# A helical minibinder against a PemK/MazF family toxin

The target is a type II toxin-antitoxin system toxin of the PemK/MazF family, from Spirochaetota.

Target sequence: MIEQGQIYWLKEPLEVEKANSIKHPQVVIQHTAINESRIDTVVVCGISTNMARAFDVGNVLLTIGEAGLEKESFVAVGQVSVINKSQFGTMIGKLENFRVQEILDGIMFRARRLKE

Starting binder: MDKEELKYLLEILIIILMEAIRKLNKFKKKDDKKDDDYGESKEYYKTLIKKLGKKIEEYIEVLEKMD

Predicted structure:
């Protein structure tokens, strides 16, 4: 069952990733109650190792080894997608609930700053 | 489960939708193929808007059932 906070590789790169030939893990931010079997799609947020962008507004830094991530990474809160459950590949791990909350707050913080 | 958590996530989806609409309108004014942030295209935002709209409907339906 797909749960909020789980991190997956996708079977195929996202459209923007195909242009760069780079794959990013995706963390599930959709509430577990919405992930019921009748709903085919899931809201996800990209994880990147391009540390030049790590401090962009609202991004969440992850530690090496956290949730099974082997490299220094961050959650890119500007990269929210809606994907089909069939696109999920290998599960990497699961973030703690407080980290998911940080991602959600980061999305809100970035959105408020962009409204200006 | 927690109704307040669902409401917060719904607010986030609405905000992301509004941002996607603003970015799409930027392309319509300039006819630009690229956004400077992450290289997102006009078609990317059109697709995202459609998918976010559907997701918001799903959240509303779940919230209604919790009442």
């Amino acid at each position: 069952m797909i749960e909020q906070g789980q991190i997956y590789w996708l079977k195929e790169p996202l459209e923007v990733e195909k242009a760069n030939s780079i794959k990013h893990p995706q963390v599930v931010i959709q509430h577990t109650a919405i992930n019921e079997s009748r709903i085919d799609t899931v809201v996800v947020c990209g994880i990147s190792t391009n540390m030049a962008r790590a401090f962009d507004v609202g991004n969440v830094l992850l530690t090496i080894g956290e949730a099974g991530l082997e490299k220094e990474s961050f959650v890119a809160v500007g990269q929210v997608s809606v994907i089909n459950k069939s696109q999920f590949g290998t599960m990497i791990g699961k973030l703690e609930n407080f980290r998911v909350q940080e991602i959600l707050d980061g999305i809100m913080f970035r959105a408020r700053r962009l409204k200006e | 489960m927690d109704k307040e958590e669902l409401k917060y996530l719904l607010e986030i989806l609405i905000i992301i939708l509004m941002e996607a609409i603003r970015k799409l309108n930027k392309f319509k004014k300039k006819d630009d193929k690229k956004d400077d942030d992450y290289g997102e295209s006009k078609e990317y935002y059109k697709t995202l808007i459609k998918k976010l709209g559907k997701k918001i409907e799903e959240y509303i339906e779940v919230l209604e059932k919790m009442d």

The 67-residue binder lays two helices against the toxin. Helix 1 runs from target H31 along the target helix carrying L104, D105, I107, M108 and R110. Helix 2 crosses the target strand from V80 to V82, then reaches Q30, I34 and T41. All structures and changes in binding described here are computed, and none is measured.

Mutations are always in the binder. Each candidate is built on the running best, initially the starting design, and compared with it.

## Around target T41, V82 and R110

The first candidate combines G39→K, K55→A and V62→I, and predicted binding is about unchanged. Alanine gives up the hydrogen bonds that binder K55 makes to target Q30 and T41, along with its packing on V43. The new K39 rests on target A19, while I62 meets target I34 as valine does. Gains may offset losses, but the effects cannot be separated. The starting design stays.

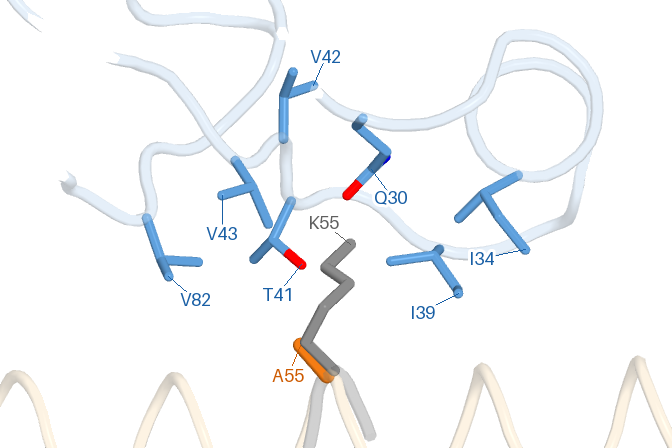
K55→A near target Q30, T41 and V43, with the old side chain in gray, the new one in orange and target residues in blue. Only one of the repeated predictions is pictured each time, with dashes for its possible hydrogen bonds; only those that persist from model to model count as bonds in the text.

With L6→T, E40→T and K51→W, the calculation again shows no real preference. Tryptophan covers target T41 and V82 but lacks the lysine's hydrogen bond to the V82 backbone. Binder T6 loses the leucine's contact with target H31, and position 40 has no lasting contact either way. None of these mutations is kept.

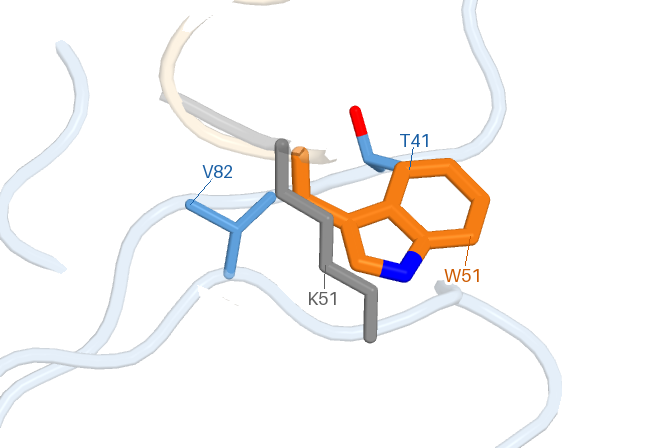
K51→W beside target T41 and V82.

The combination of M1→L, E19→D and K34→R is predicted to boost binding. Binder L1 settles against target H31 and A33, which methionine only grazes. The shorter D19 keeps the salt bridge to target R110, and binder R34, like the lysine before it, has no steady partner. Closer packing at the binder's N-terminus is a plausible contributor, though no mutation is tested alone. All three enter the running best.

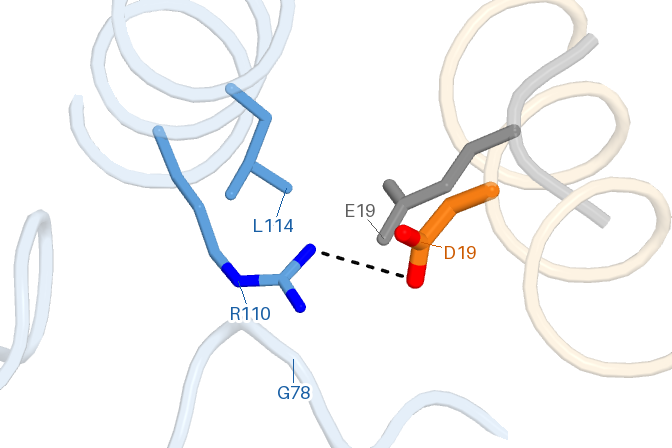
E19→D with target G78, R110 and L114.

## Helix 2 near target Q30 and I34

Y59→K is strongly disfavored by the calculation. The tyrosine lies against target I34, offering a broad ring to a nonpolar side chain, and a flexible, charged lysine may be a poor substitute. The mutant complex cannot be modelled with confidence, so its contacts and the cause remain uncertain.

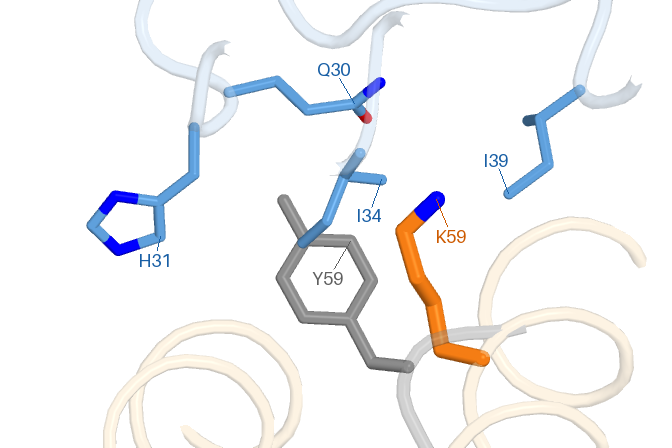
Y59→K near target Q30, H31 and I34.

For K55→V, the predicted effect is negative. Lysine does two jobs here: its chain lies along target Q30, T41 and V43, and its amino group hydrogen-bonds to Q30 and T41, including the T41 backbone. Short, nonpolar valine retains only the V43 contact. This suggests that reach and polarity matter, and that the other mutations accompanying K55→A may mask a cost.

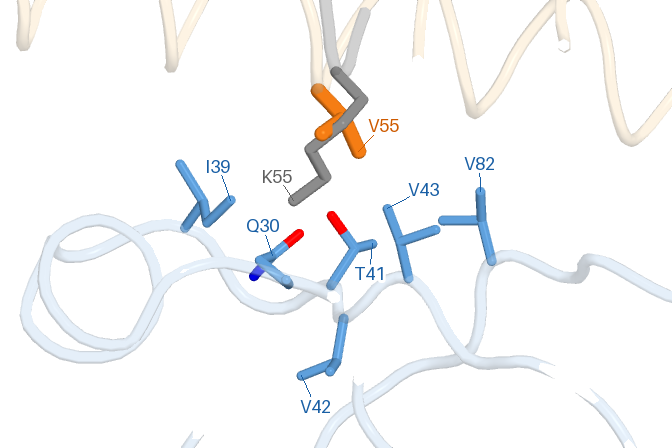
K55→V among target Q30, T41 and V43.

## Helix 1 beside target H31 and R110

E5→F is expected to give a weaker binder. In the running best, the glutamate only brushes target H31, whereas phenylalanine packs against it. The added contact brings no predicted benefit, and the local packing does not explain the decline.

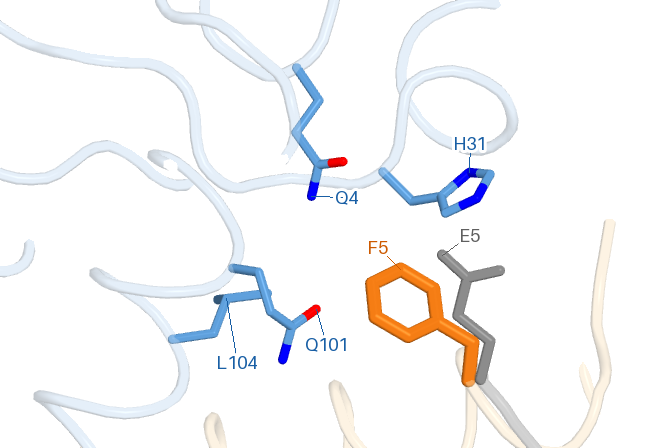
E5→F with target H31, Q101 and L104.

E5→N, at the same position, is predicted to diminish binding sharply. Asparagine skims target H31 much as glutamate does, so the contacts offer no explanation. Both replacements remove a negative charge, which might matter for longer-range electrostatics or for the start of the binder helix, where acidic residues are often stabilizing.

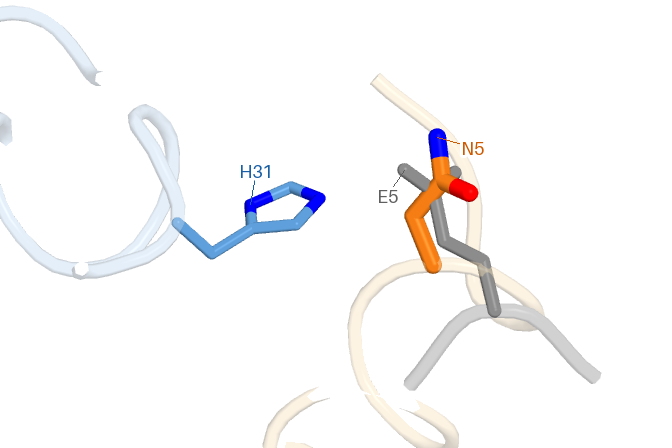
E5→N beside target H31.

The calculation disfavors D19→T. Aspartate forms a salt bridge with target R110, while neutral threonine makes only glancing contact with R110, A111 and L114. Glutamate and aspartate both make this bridge, so the missing negative charge is the likely cause. The running best keeps D19.

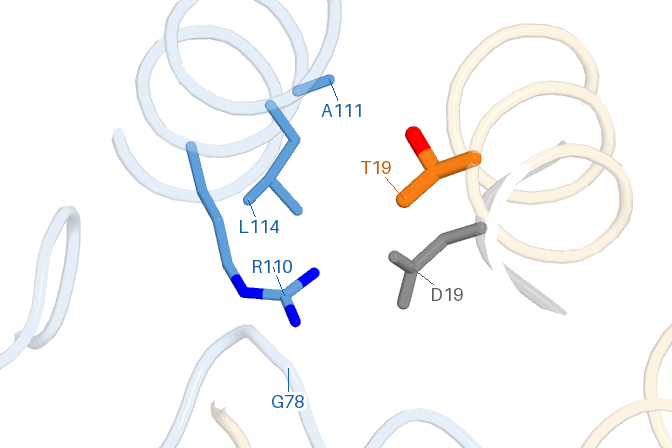
D19→T facing target R110, A111 and L114.

## Both helices over the target strands

K55→N has a negative predicted effect. Asparagine still hydrogen-bonds to target Q30 and T41 and packs against I39 and V43. It lacks the lysine's bond to the T41 backbone and its packing along Q30 and T41. Polarity alone therefore seems insufficient, and the lysine's length or charge may also count.

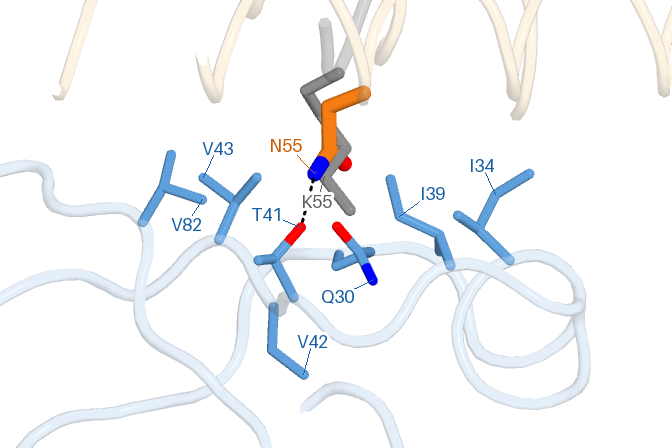
K55→N with target Q30, I39, T41 and V43.

A candidate carrying E11→A, I16→G and L48→Y is expected to be a far weaker binder, and no reliable placement on the target emerges. In the running best, binder E11 touches target M108, I16 covers target V80 and I107, and L48 meets target S81. Glycine removes a nonpolar side chain and tends to destabilize helices, while tyrosine may crowd its site. Any of the three mutations could be responsible.

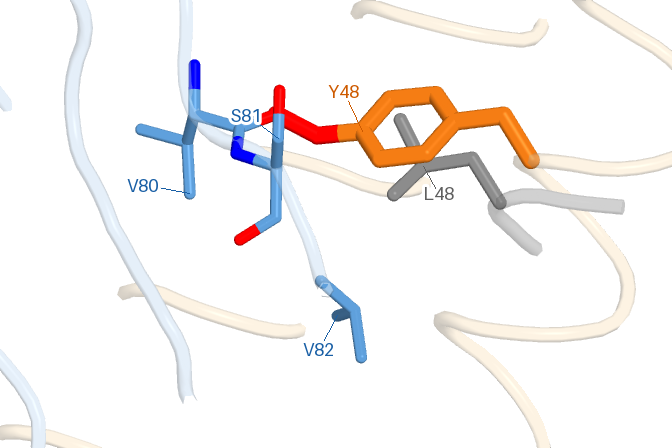
L48→Y beside target V80, S81 and V82.

Together, I12→V, K55→L and Y59→H are predicted to diminish binding. Binder V12 keeps the isoleucine's partners, target L104, I107 and M108, and H59 stays on target I34 while also touching Q30. Binder L55 lies against target V43 and V82 but cannot hydrogen-bond to Q30 or T41. That loss fits the single mutations at position 55, although the smaller side chains at 12 and 59 may contribute.

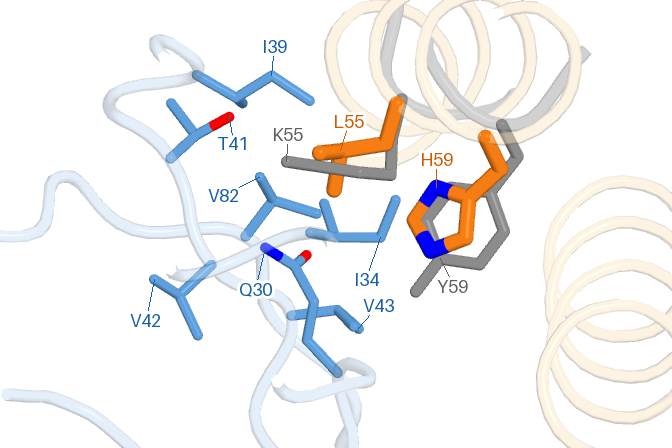
K55→L and Y59→H near target Q30, I34, T41, V43 and V82.

## Between target H31 and M108

L6→Q is disfavored by the calculation. Leucine and glutamine each make only slight contact with target I34, so the contacts leave this unexplained. With threonine at this position appearing only in a neutral combination, there is no simple rule here about polarity.

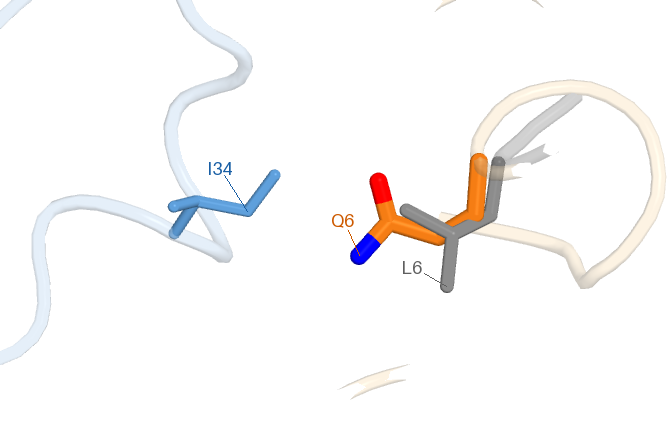
L6→Q beside target I34.

For L9→F, the predicted effect is positive. In the running best, the leucine packs only against target H31. Phenylalanine keeps that contact and extends to target I29, V43 and L104. The larger ring appears to fill a mostly nonpolar hollow where the target's loop, strand and helix meet. As the sole mutation, it accounts for the predicted gain, and F9 joins the running best.

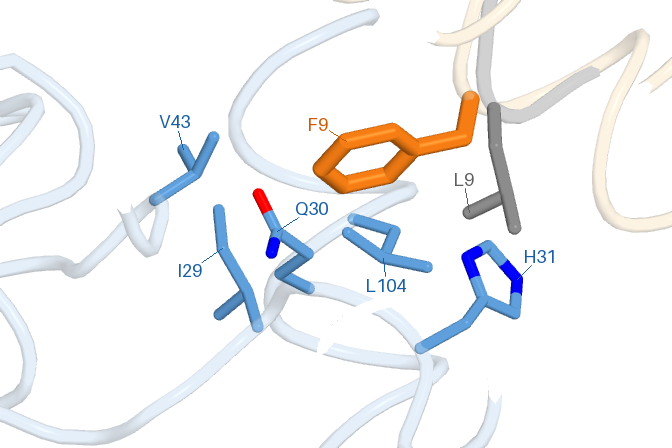
L9→F among target I29, H31, V43 and L104.

Y8→R is predicted to diminish binding greatly. Tyrosine hydrogen-bonds to target D105 and lays its ring on M108. Arginine forms a salt bridge with D105 and a hydrogen bond to target Q101, but leaves M108. Nearby, binder F9 loses target H31 and binder I15 loses target A111. The new polar contacts apparently cannot replace the aromatic packing that helps seat helix 1.

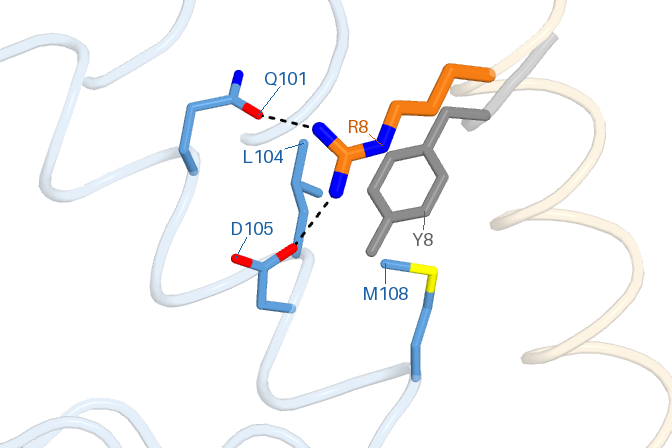
Y8→R with target Q101, D105 and M108.

On its own, K55→L is expected to make a weaker binder. Leucine sits only loosely among target Q30, I39, T41, V43 and V82, without the lysine's hydrogen bonds. Helix 1 contacts change too, with binder Y8 trading target D105 for Q101. As with valine, a purely nonpolar side chain seems ill suited to this partly polar site.

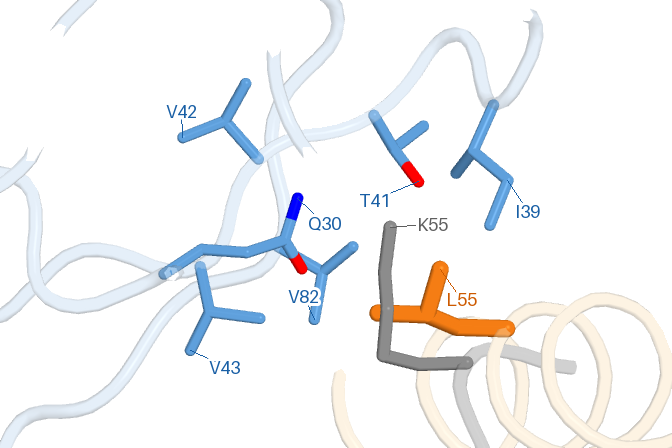
K55→L among target Q30, T41, V43 and V82.

The calculation strongly disfavors E11→K. Glutamate has only a light contact with target M108. Lysine packs against M108 but brings its positive charge close to target R112, and repulsion is a reasonable explanation. Binder F9 and Y59 also lose interactions with target H31, suggesting that the disturbance spreads.

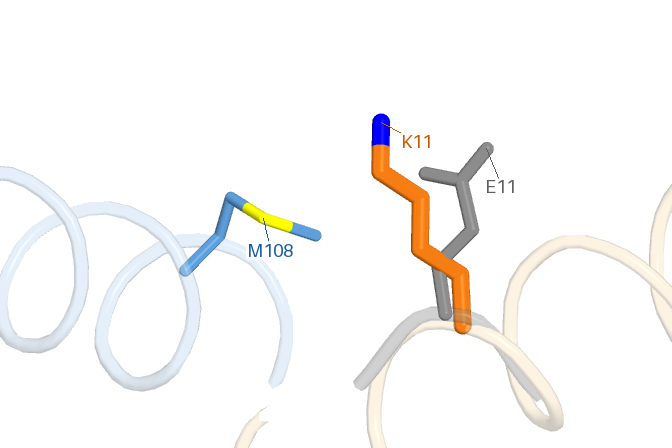
E11→K beside target M108.

## Helix 2 near target V16

K28→Q, S41→L and I49→V together have a negative predicted effect. Binder positions 28 and 49 have no steady contact with the target before or after, while L41 gains one with target V16 that serine lacks. Elsewhere, binder F9 comes away from target V43 and binder Y59 loses a hydrogen bond to target H31. The running best is unchanged.

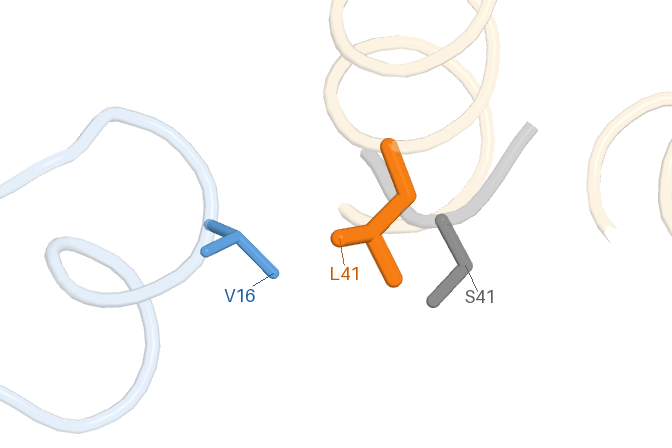
S41→L, one of this candidate's three mutations, beside target V16.

S41→L by itself is expected to give a much weaker binder. Leucine again reaches target V16, and binder Y59 again loses its hydrogen bond to target H31. This time binder F9 also parts from H31. Added bulk at this edge may shift the binder at the expense of contacts farther away. The contacts do not show why the three-mutation candidate suffers less.

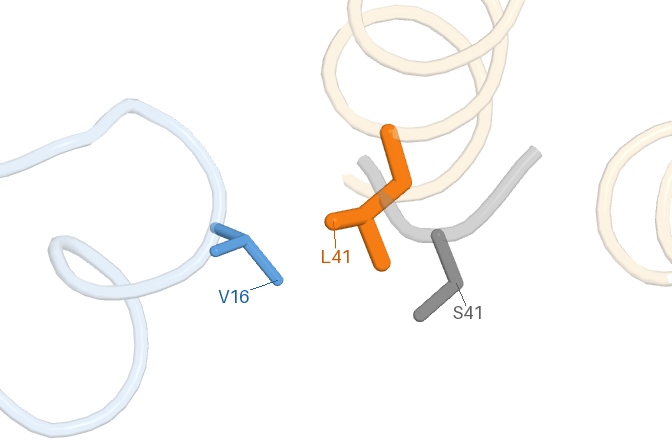
S41→L as a single mutation, beside target V16.

## The complete interface

The overall best design carries M1→L, L9→F, E19→D and K34→R. It is predicted to bind far better than the starting design, and its interface is modelled with confidence.

Final binder: LDKEELKYFLEILIIILMDAIRKLNKFKKKDDKRDDDYGESKEYYKTLIKKLGKKIEEYIEVLEKMD

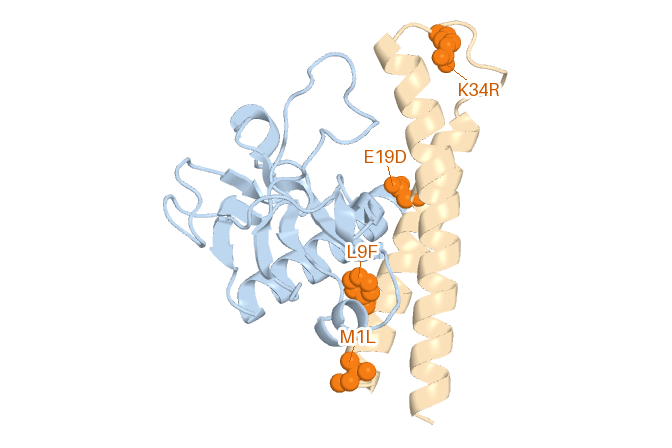
The whole final complex, with the target in pale blue, the binder in pale orange and the side chains that differ from the start as orange spheres.

On helix 1, the predictions favor a large aromatic at binder position 9, reaching target I29, H31, V43 and L104. They also favor tyrosine at 8, which combines a hydrogen bond to target D105 with packing on M108. Binder I12, I15 and I16 continue the nonpolar face over target L104, I107, M108, A111 and V80, though none is tested alone. Position 19 is best served by an acid opposite target R110.

On helix 2, the calculation prefers lysine at 55, long enough to lie along target Q30, T41 and V43 and able to hydrogen-bond to the T41 backbone. Tyrosine at 59 is favored over lysine, and in the final model it covers target I34 and hydrogen-bonds to H31. Binder Y44 and K51 add hydrogen bonds to the target backbone at V80 and V82.

The predictions argue against a positive charge at binder positions 8 or 11, shorter or nonpolar side chains at 55, and leucine at 41. They also favor leaving binder E5 and L6 in place, for reasons the contacts do not settle. Extra contact is favored in the hollow beside target V43 and L104, while added bulk at binder positions 5 and 41 is predicted to weaken binding.